User: The target is the universal stress protein PHOS32-like from Haliotis.

Target sequence: MNCCKVVFAADLSEHSDYAFHWYIENFHRPENKVIVATCPEYSVGSGDSSPARIEEMILEVNGKTEQLKAKYLEEMNKYGVTGEVMVLDDHKPGQAICELVKKMDATFVVTGTRGHGKIRRTILGSVSDYILHHSQAPVLVCRHKSGDKHKPSH

Starting minibinder sequence: SALEKFLRAVAEFREEAKAFPDVIKVEVSPNEGGSPVIDIVEIELSEDISEEEYERLKDELIELIYELIRRVKELR

The predicted pose of the binder on its target:
């Protein structure tokens, strides 16, 4: 029971980046196995787009997905974090991540969110909100109120 | 019952967390699936404590959180 299976719900936002580094610096244990999970979203409601515009949109989403994979693989290697980056292919990202948590019997899930002031009145993105309400495993929400990731030097 | 044990674990965590100064705030609530949401908010330092004491308190709180996670997993 010393090995935790951790799912980190990732995107390219600054709050996701903050949460990952906070987890690495403070919470991570060497025996933990970390799955960085992302579910790309395509803008599929554009029925009037030309084939060329649709191709550009797909390339843009795929490019961002590769950027995310490269970022987290590089950081996991840098900090010696055991695990992998998984790209989930589903039109319901929050549900896909919760199903992964269930399938893996994850010990806990880590996610970030943008703070809007008071802790209990923070407005969450739809994916994070779904995970908070439906995850079978405990959810760690790592957010910062001010630039605390760079400990105050003043 | 399992529900009773879950609620007791959350209550004990909340009591133990109160012993920490207002430099790190942690809130715990159940979700629809009966799992805790552990909301960690680092607050700007409002008290004059050293960086070493801050890190020590943070490490202790993190151990408390791991303990809660393990207790909840055992109840599943």
């Amino acid at each position: 029971m010393n090995c935790c299976k951790v799912v980190f719900a990732a995107d390219l936002s600054e709050h996701s980046d903050y949460a990952f580094h906070w987890y690495i610096e403070n919470f991570h244990r060497p025996e933990n196995k970390v799955i960085v999970a992302t579910c790309p979203e395509y803008s599929v409601g554009s029925g009037d787009s030309s084939p060329a515009r649709i191709e550009e949109m797909i390339l843009e989403v795929n490019g961002k997905t590769e950027q995310l994979k490269a970022k987290y693989l590089e950081e996991m290697n840098k900090y010696g974090v055991t695990g992998e980056v998984m790209v989930l292919d589903d039109h319901k990202p929050g549900q896909a991540i919760c199903e992964l948590v269930k399938k893996m019997d994850a010990t806990f899930v880590v996610t970030g969110t943008r703070g809007h002031g008071k802790i209990r009145r923070t407005i969450l993105g739809s994916v994070s909100d779904y995970i908070l309400h439906h995850s079978q495993a405990p959810v760690l929400v790592c957010r910062h109120k001010s630039g605390d990731k760079h400990k105050p030097s003043h | 019952s399992a529900l009773e044990k879950f609620l007791r674990a959350v209550a004990e965590f909340r009591e133990e967390a109160k012993a920490f100064p207002d430099v790190i705030k942690v809130e715990v609530s159940p979700n629809e699936g009966g799992s805790p949401v552990i909301d960690i908010v680092e607050i700007e330092l409002s008290e004059d404590i050293s960086e070493e004491e801050y890190e020590r308190l943070k490490d202790e709180l993190i151990e408390l959180i791991y303990e809660l996670i393990r207790r909840v997993k055992e109840l599943r």

Reply: All structures and outcomes here are computed predictions, untested by experiment.

User: How does the binder variant with I38N and D39A affect binding?

Reply: Predicted binding is reduced, so the starting design remains the incumbent, or best so far. In the binder's second strand, Ile38 pairs backbones with target Val139 and Val141 and rests against Leu140. Polar Asn38 instead hydrogen-bonds to the backbone of target Ser135 and Ala137, while Ala39 gives up the salt bridge to target Arg143. The pose shifts, and neither substitution can be blamed alone.

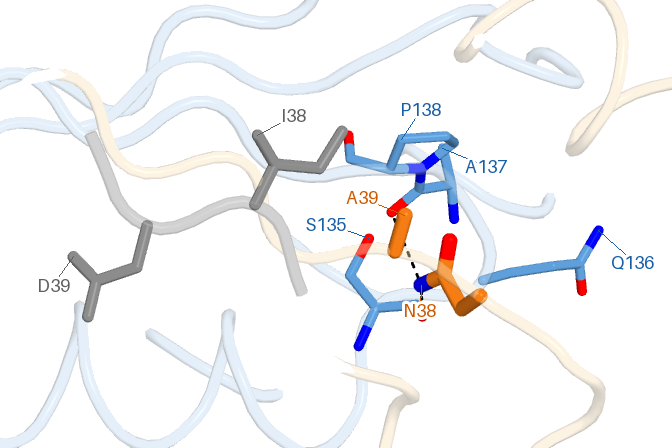
I38N and D39A near target Ser135 to Pro138, with the old binder overlaid on the new pose, old side chains gray, new ones orange and target residues blue. Here and below, any dashes link polar atoms that lie close in one sampled model; the text follows the consensus of the predictions, so the two can differ.

User: Is I40V better, worse or the same as the incumbent?

Reply: About the same in the predictions, and it is not adopted. Like isoleucine, valine at this second-strand position touches target Trp22 and pairs backbones with Val141 and Arg143. Both are hydrophobic, beta-branched residues suited to strands, so the extra carbon appears dispensable.

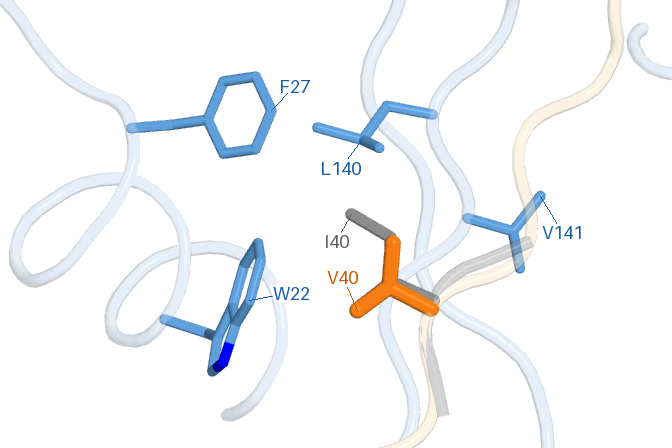
I40V with target Trp22, Phe27, Leu140 and Val141.

User: Does V41P disrupt association with the target?

Reply: No, predicted association improves, and this becomes the incumbent. Binder Val41, at the end of the second strand, leans on target Arg143, whereas proline only grazes it. Elsewhere, binder Asp39 settles against Arg143 and binder Glu27 gains a salt bridge to target Lys118. Proline may help by stiffening the strand's exit, since its own contacts don't explain the gain.

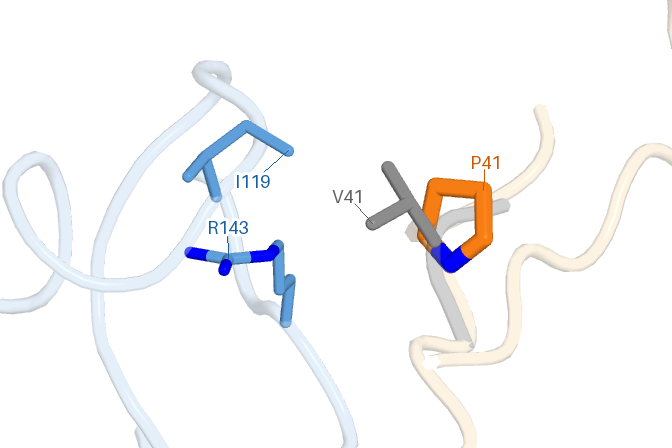
V41P with target Ile119 and Arg143.

User: In the model, do S35A and I40E together tighten or loosen the complex?

Reply: They loosen the modelled complex greatly and are discarded. Binder Ala35, early in the second strand, lacks serine's hydrogen bond to the target Gln136 backbone. Binder Glu40 hydrogen-bonds to target Tyr18 but loses isoleucine's contact with Leu140 and backbone pairing with Arg143. A charge may fit poorly in this hydrophobic spot, though the pair doesn't isolate it.

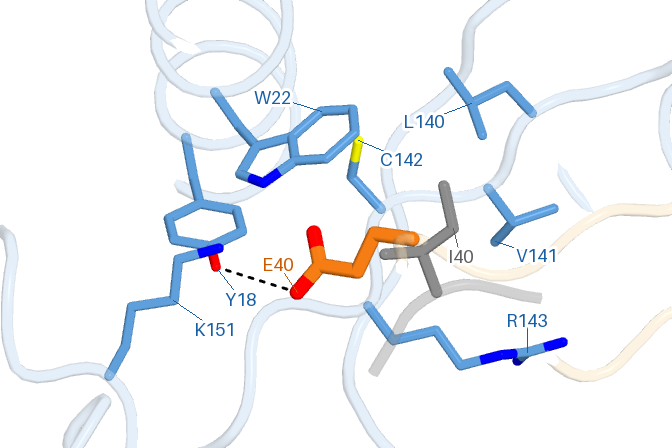
I40E with target Tyr18, Trp22 and Leu140 to Arg143.

User: What is the binding consequence of E42F with E63R?

Reply: Predicted binding is sharply reduced, so the incumbent stays. Binder Glu42, in the loop after the second strand, hydrogen-bonds to target His144 and the backbone of Arg143 and Lys145. Phenylalanine lies against target Tyr18 and His150 without those bonds. On the binder's second helix, reversing the charge at 63 removes the salt bridge to target Arg29. Either loss could matter.

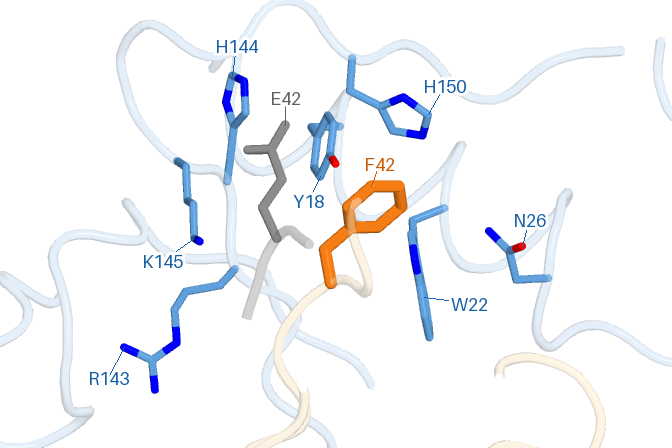
E42F with target Tyr18, Arg143, His144, Lys145 and His150.

User: How does E44D with I65T compare with the incumbent?

Reply: It is predicted to be worse and is dropped. In the binder's loop, shorter Asp44 scarcely reaches target Lys145, with which glutamate forms a salt bridge. On the second helix, Thr65 still meets target Phe27, but offers that ring less hydrophobic surface than isoleucine. Both changes plausibly contribute.

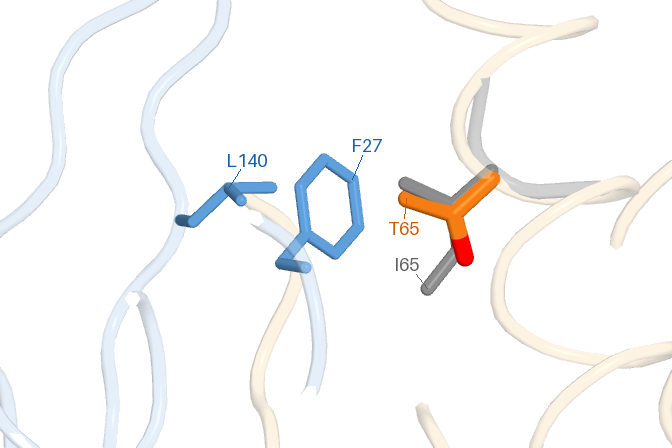
I65T with target Phe27 and Leu140.

User: Do E42V and K58Q disrupt association?

Reply: Yes, predicted association is severely disrupted, and the incumbent stands. Binder Val42 touches only target His144, losing glutamate's hydrogen bonds and contact with Tyr18. Gln58, on the binder's second helix, keeps lysine's hydrogen bond to target Asn26 but not its packing. Both hydrophobic replacements suggest that Glu42 matters, although neither comes alone.

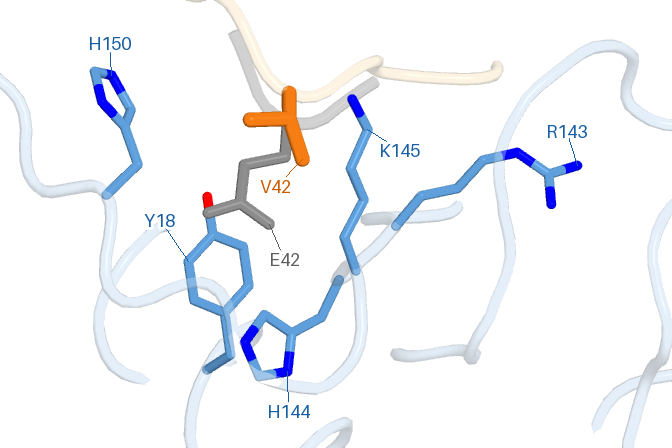
E42V with target Tyr18, Arg143, His144 and Lys145.

User: Do S35V and D39I tighten or loosen the complex?

Reply: They tighten the modelled complex, and both carry forward. Binder Val35 trades serine's hydrogen bond for packing along target Gln136, Ala137 and Pro138. Binder Ile39 gives up the salt bridge to target Arg143 but still lies against it and reaches Ile119. Added hydrophobic contact and strand preference may outweigh the lost polar bonds, though the credit cannot be divided.

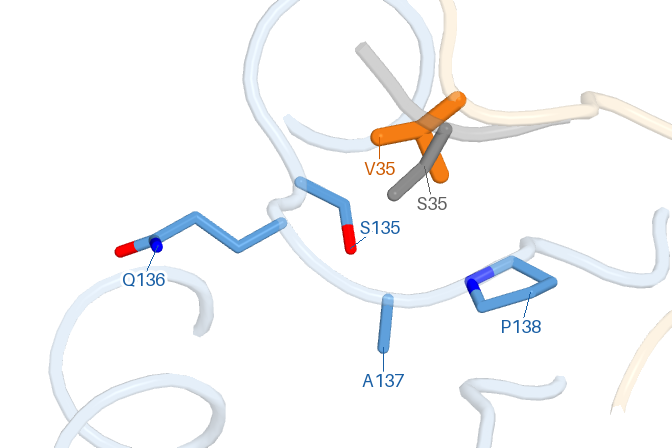
S35V with target Ser135, Gln136, Ala137 and Pro138.

User: What do V35M and K73R do to binding?

Reply: Predicted binding is enhanced, making this the incumbent. Binder Met35 covers the same target residues as valine. Near the end of the binder's second helix, Arg73 keeps lysine's salt bridge to target Asp105, adds hydrogen bonds to the backbone of Asp105 and Ala106, and rests on Thr107. Arginine's broad, donor-rich tip is a plausible explanation, but methionine may contribute too.

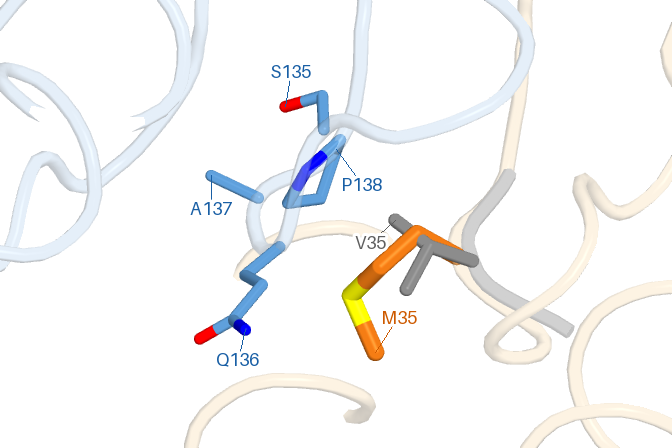
V35M with target Ser135, Gln136, Ala137 and Pro138.

User: Is I40E alone better, worse or the same?

Reply: Far worse in the predictions, so isoleucine stays. Binder Glu40 still contacts target Trp22 and even hydrogen-bonds to it. However, neighbouring binder Glu42 loses its contact with target Tyr18, its backbone pairing with Arg143 and its hydrogen bond to His144. This isolates the substitution and suggests that a carboxylate here unsettles the end of the strand.

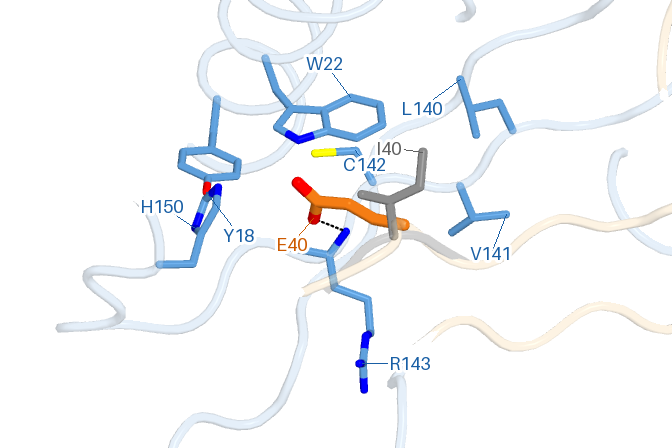
I40E with target Tyr18, Trp22 and Leu140 to Arg143.

User: Does G34S disrupt association?

Reply: Yes, predicted association suffers badly, and glycine is retained. Neither residue, at the start of the binder's second strand, makes lasting contact with the target. Yet the pose shifts: binder Asn31 and Glu32 lose their hold on target His133, and binder Val37 and Ile39 now pair with target Val139. Glycine may permit a backbone shape that keeps the strands aligned.

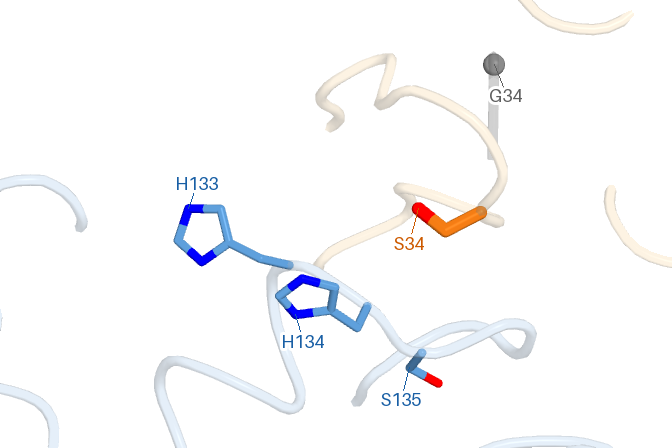
G34S near target His133, His134 and Ser135, with the old binder overlaid on the new pose.

User: Does P36A with I40E tighten or loosen the complex?

Reply: It loosens the modelled complex greatly and is rejected. Binder Pro36 sits against target Pro138 and pairs with Val139, whereas alanine touches Leu132 in a shifted pose. Binder Glu40 forms salt bridges to target Arg143 and Lys145 but abandons Trp22 and its backbone pairing. Since I40E alone is costly, alanine's share is unclear.

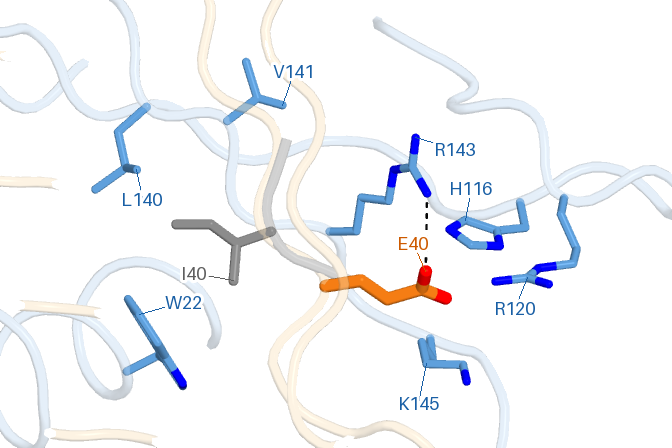
I40E with target Trp22, Val141, Arg143 and Lys145.

User: What is the binding consequence of V37L?

Reply: Predicted binding is greatly reduced, so valine stays. Binder Val37, midway along the second strand, rests on target Leu132. Leucine instead meets target Pro138 and pairs with Val139, while binder Asn31 and Glu32 lose contact with target His133. The larger side chain, lacking a beta branch, seems to push the strand out of register.

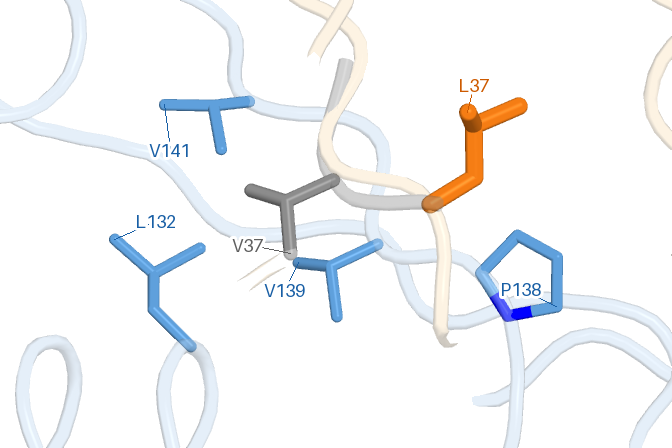
V37L with target Leu132, Pro138, Val139 and Val141.

User: How does M35A with P36A compare with the incumbent?

Reply: It is predicted to be worse and is set aside. Binder Ala35 touches the same target residues as methionine, with a smaller side chain. Binder Ala36 keeps the backbone pairing with target Val139 but loses proline's contact with Pro138. Thinner packing or greater flexibility could account for the decline.

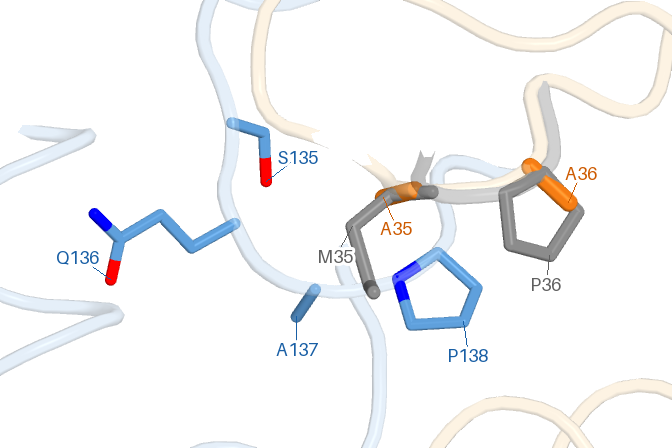
M35A and P36A with target Ser135, Gln136, Ala137 and Pro138.

User: Do I40E and R70A disrupt association?

Reply: Yes, predicted association weakens, and neither is kept. Binder Glu40 stays against target Trp22, but binder Glu42 again loses its contacts with target Tyr18, Arg143 and His144. On the binder's second helix, Ala70 touches target Met1 as arginine does. The contacts don't explain why this decline is milder than with I40E alone.

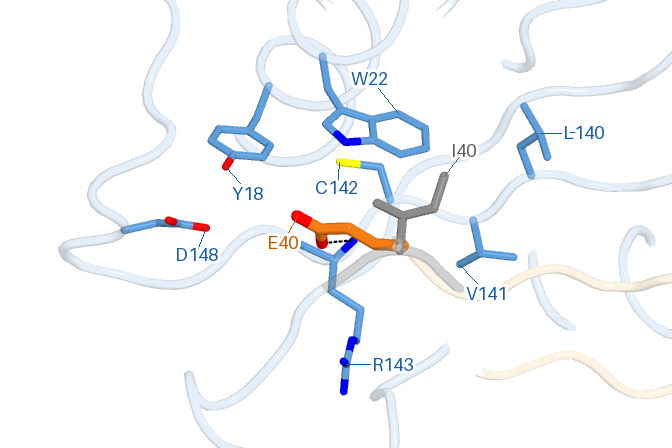
I40E with target Tyr18, Trp22 and Leu140 to Arg143.

User: Do V26T and I40E tighten or loosen the complex?

Reply: They loosen the modelled complex greatly, leaving the incumbent in place. Binder loop position 26 has no stable target contact as valine or threonine. Binder Glu40 leaves target Trp22 and forms a salt bridge with Arg143, while binder Glu42 loses the same contacts as before. I40E is probably the main cause, given its effect alone.

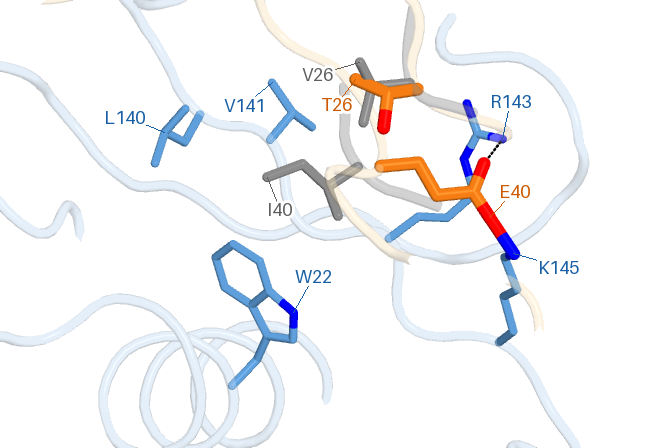
I40E and V26T with target Trp22, Leu140, Val141, Arg143 and Lys145.

User: Which design is best overall, and what does this target want from a binder?

Reply: The best carries S35M, D39I, V41P and K73R. It is predicted to bind far better than the start, with a confidently modelled interface.

Final sequence: SALEKFLRAVAEFREEAKAFPDVIKVEVSPNEGGMPVIIIPEIELSEDISEEEYERLKDELIELIYELIRRVRELR

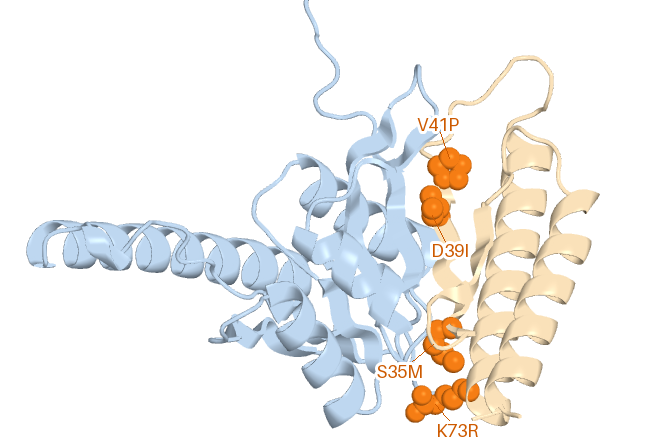
The whole final complex, with the target pale blue, the binder pale orange and side chains that differ from the start as orange spheres.

The predictions favor a binder strand paired along target Val139 to Arg143, with mostly hydrophobic side chains. These are valine at 37 against target Leu132, isoleucine at 38 against Leu140, and isoleucine or valine at 40 against Trp22. Methionine at 35 and isoleucine at 39 also suit it, though each arrives with another substitution. Binder Gly34, Pro36 and Pro41 appear to shape the strand, while Asn31 and Glu32 anchor one end near target His133 and Glu42 secures the other around His144.

On the binder's second helix, the favored design places Ile62, Ile65, Tyr66 and Ile69 against target Phe27. Around them, Glu63 meets target Arg29, and Arg73 and Arg76 meet target Asp105.

The predictions argue against glutamate at binder position 40, serine at 34 and leucine at 37. From paired substitutions, they also caution against a hydrophobic residue at 42, asparagine at 38, alanines at 35 and 36, and a polar residue at 65. Overall, they favor keeping the strand aligned and well packed over gaining a salt bridge at its expense.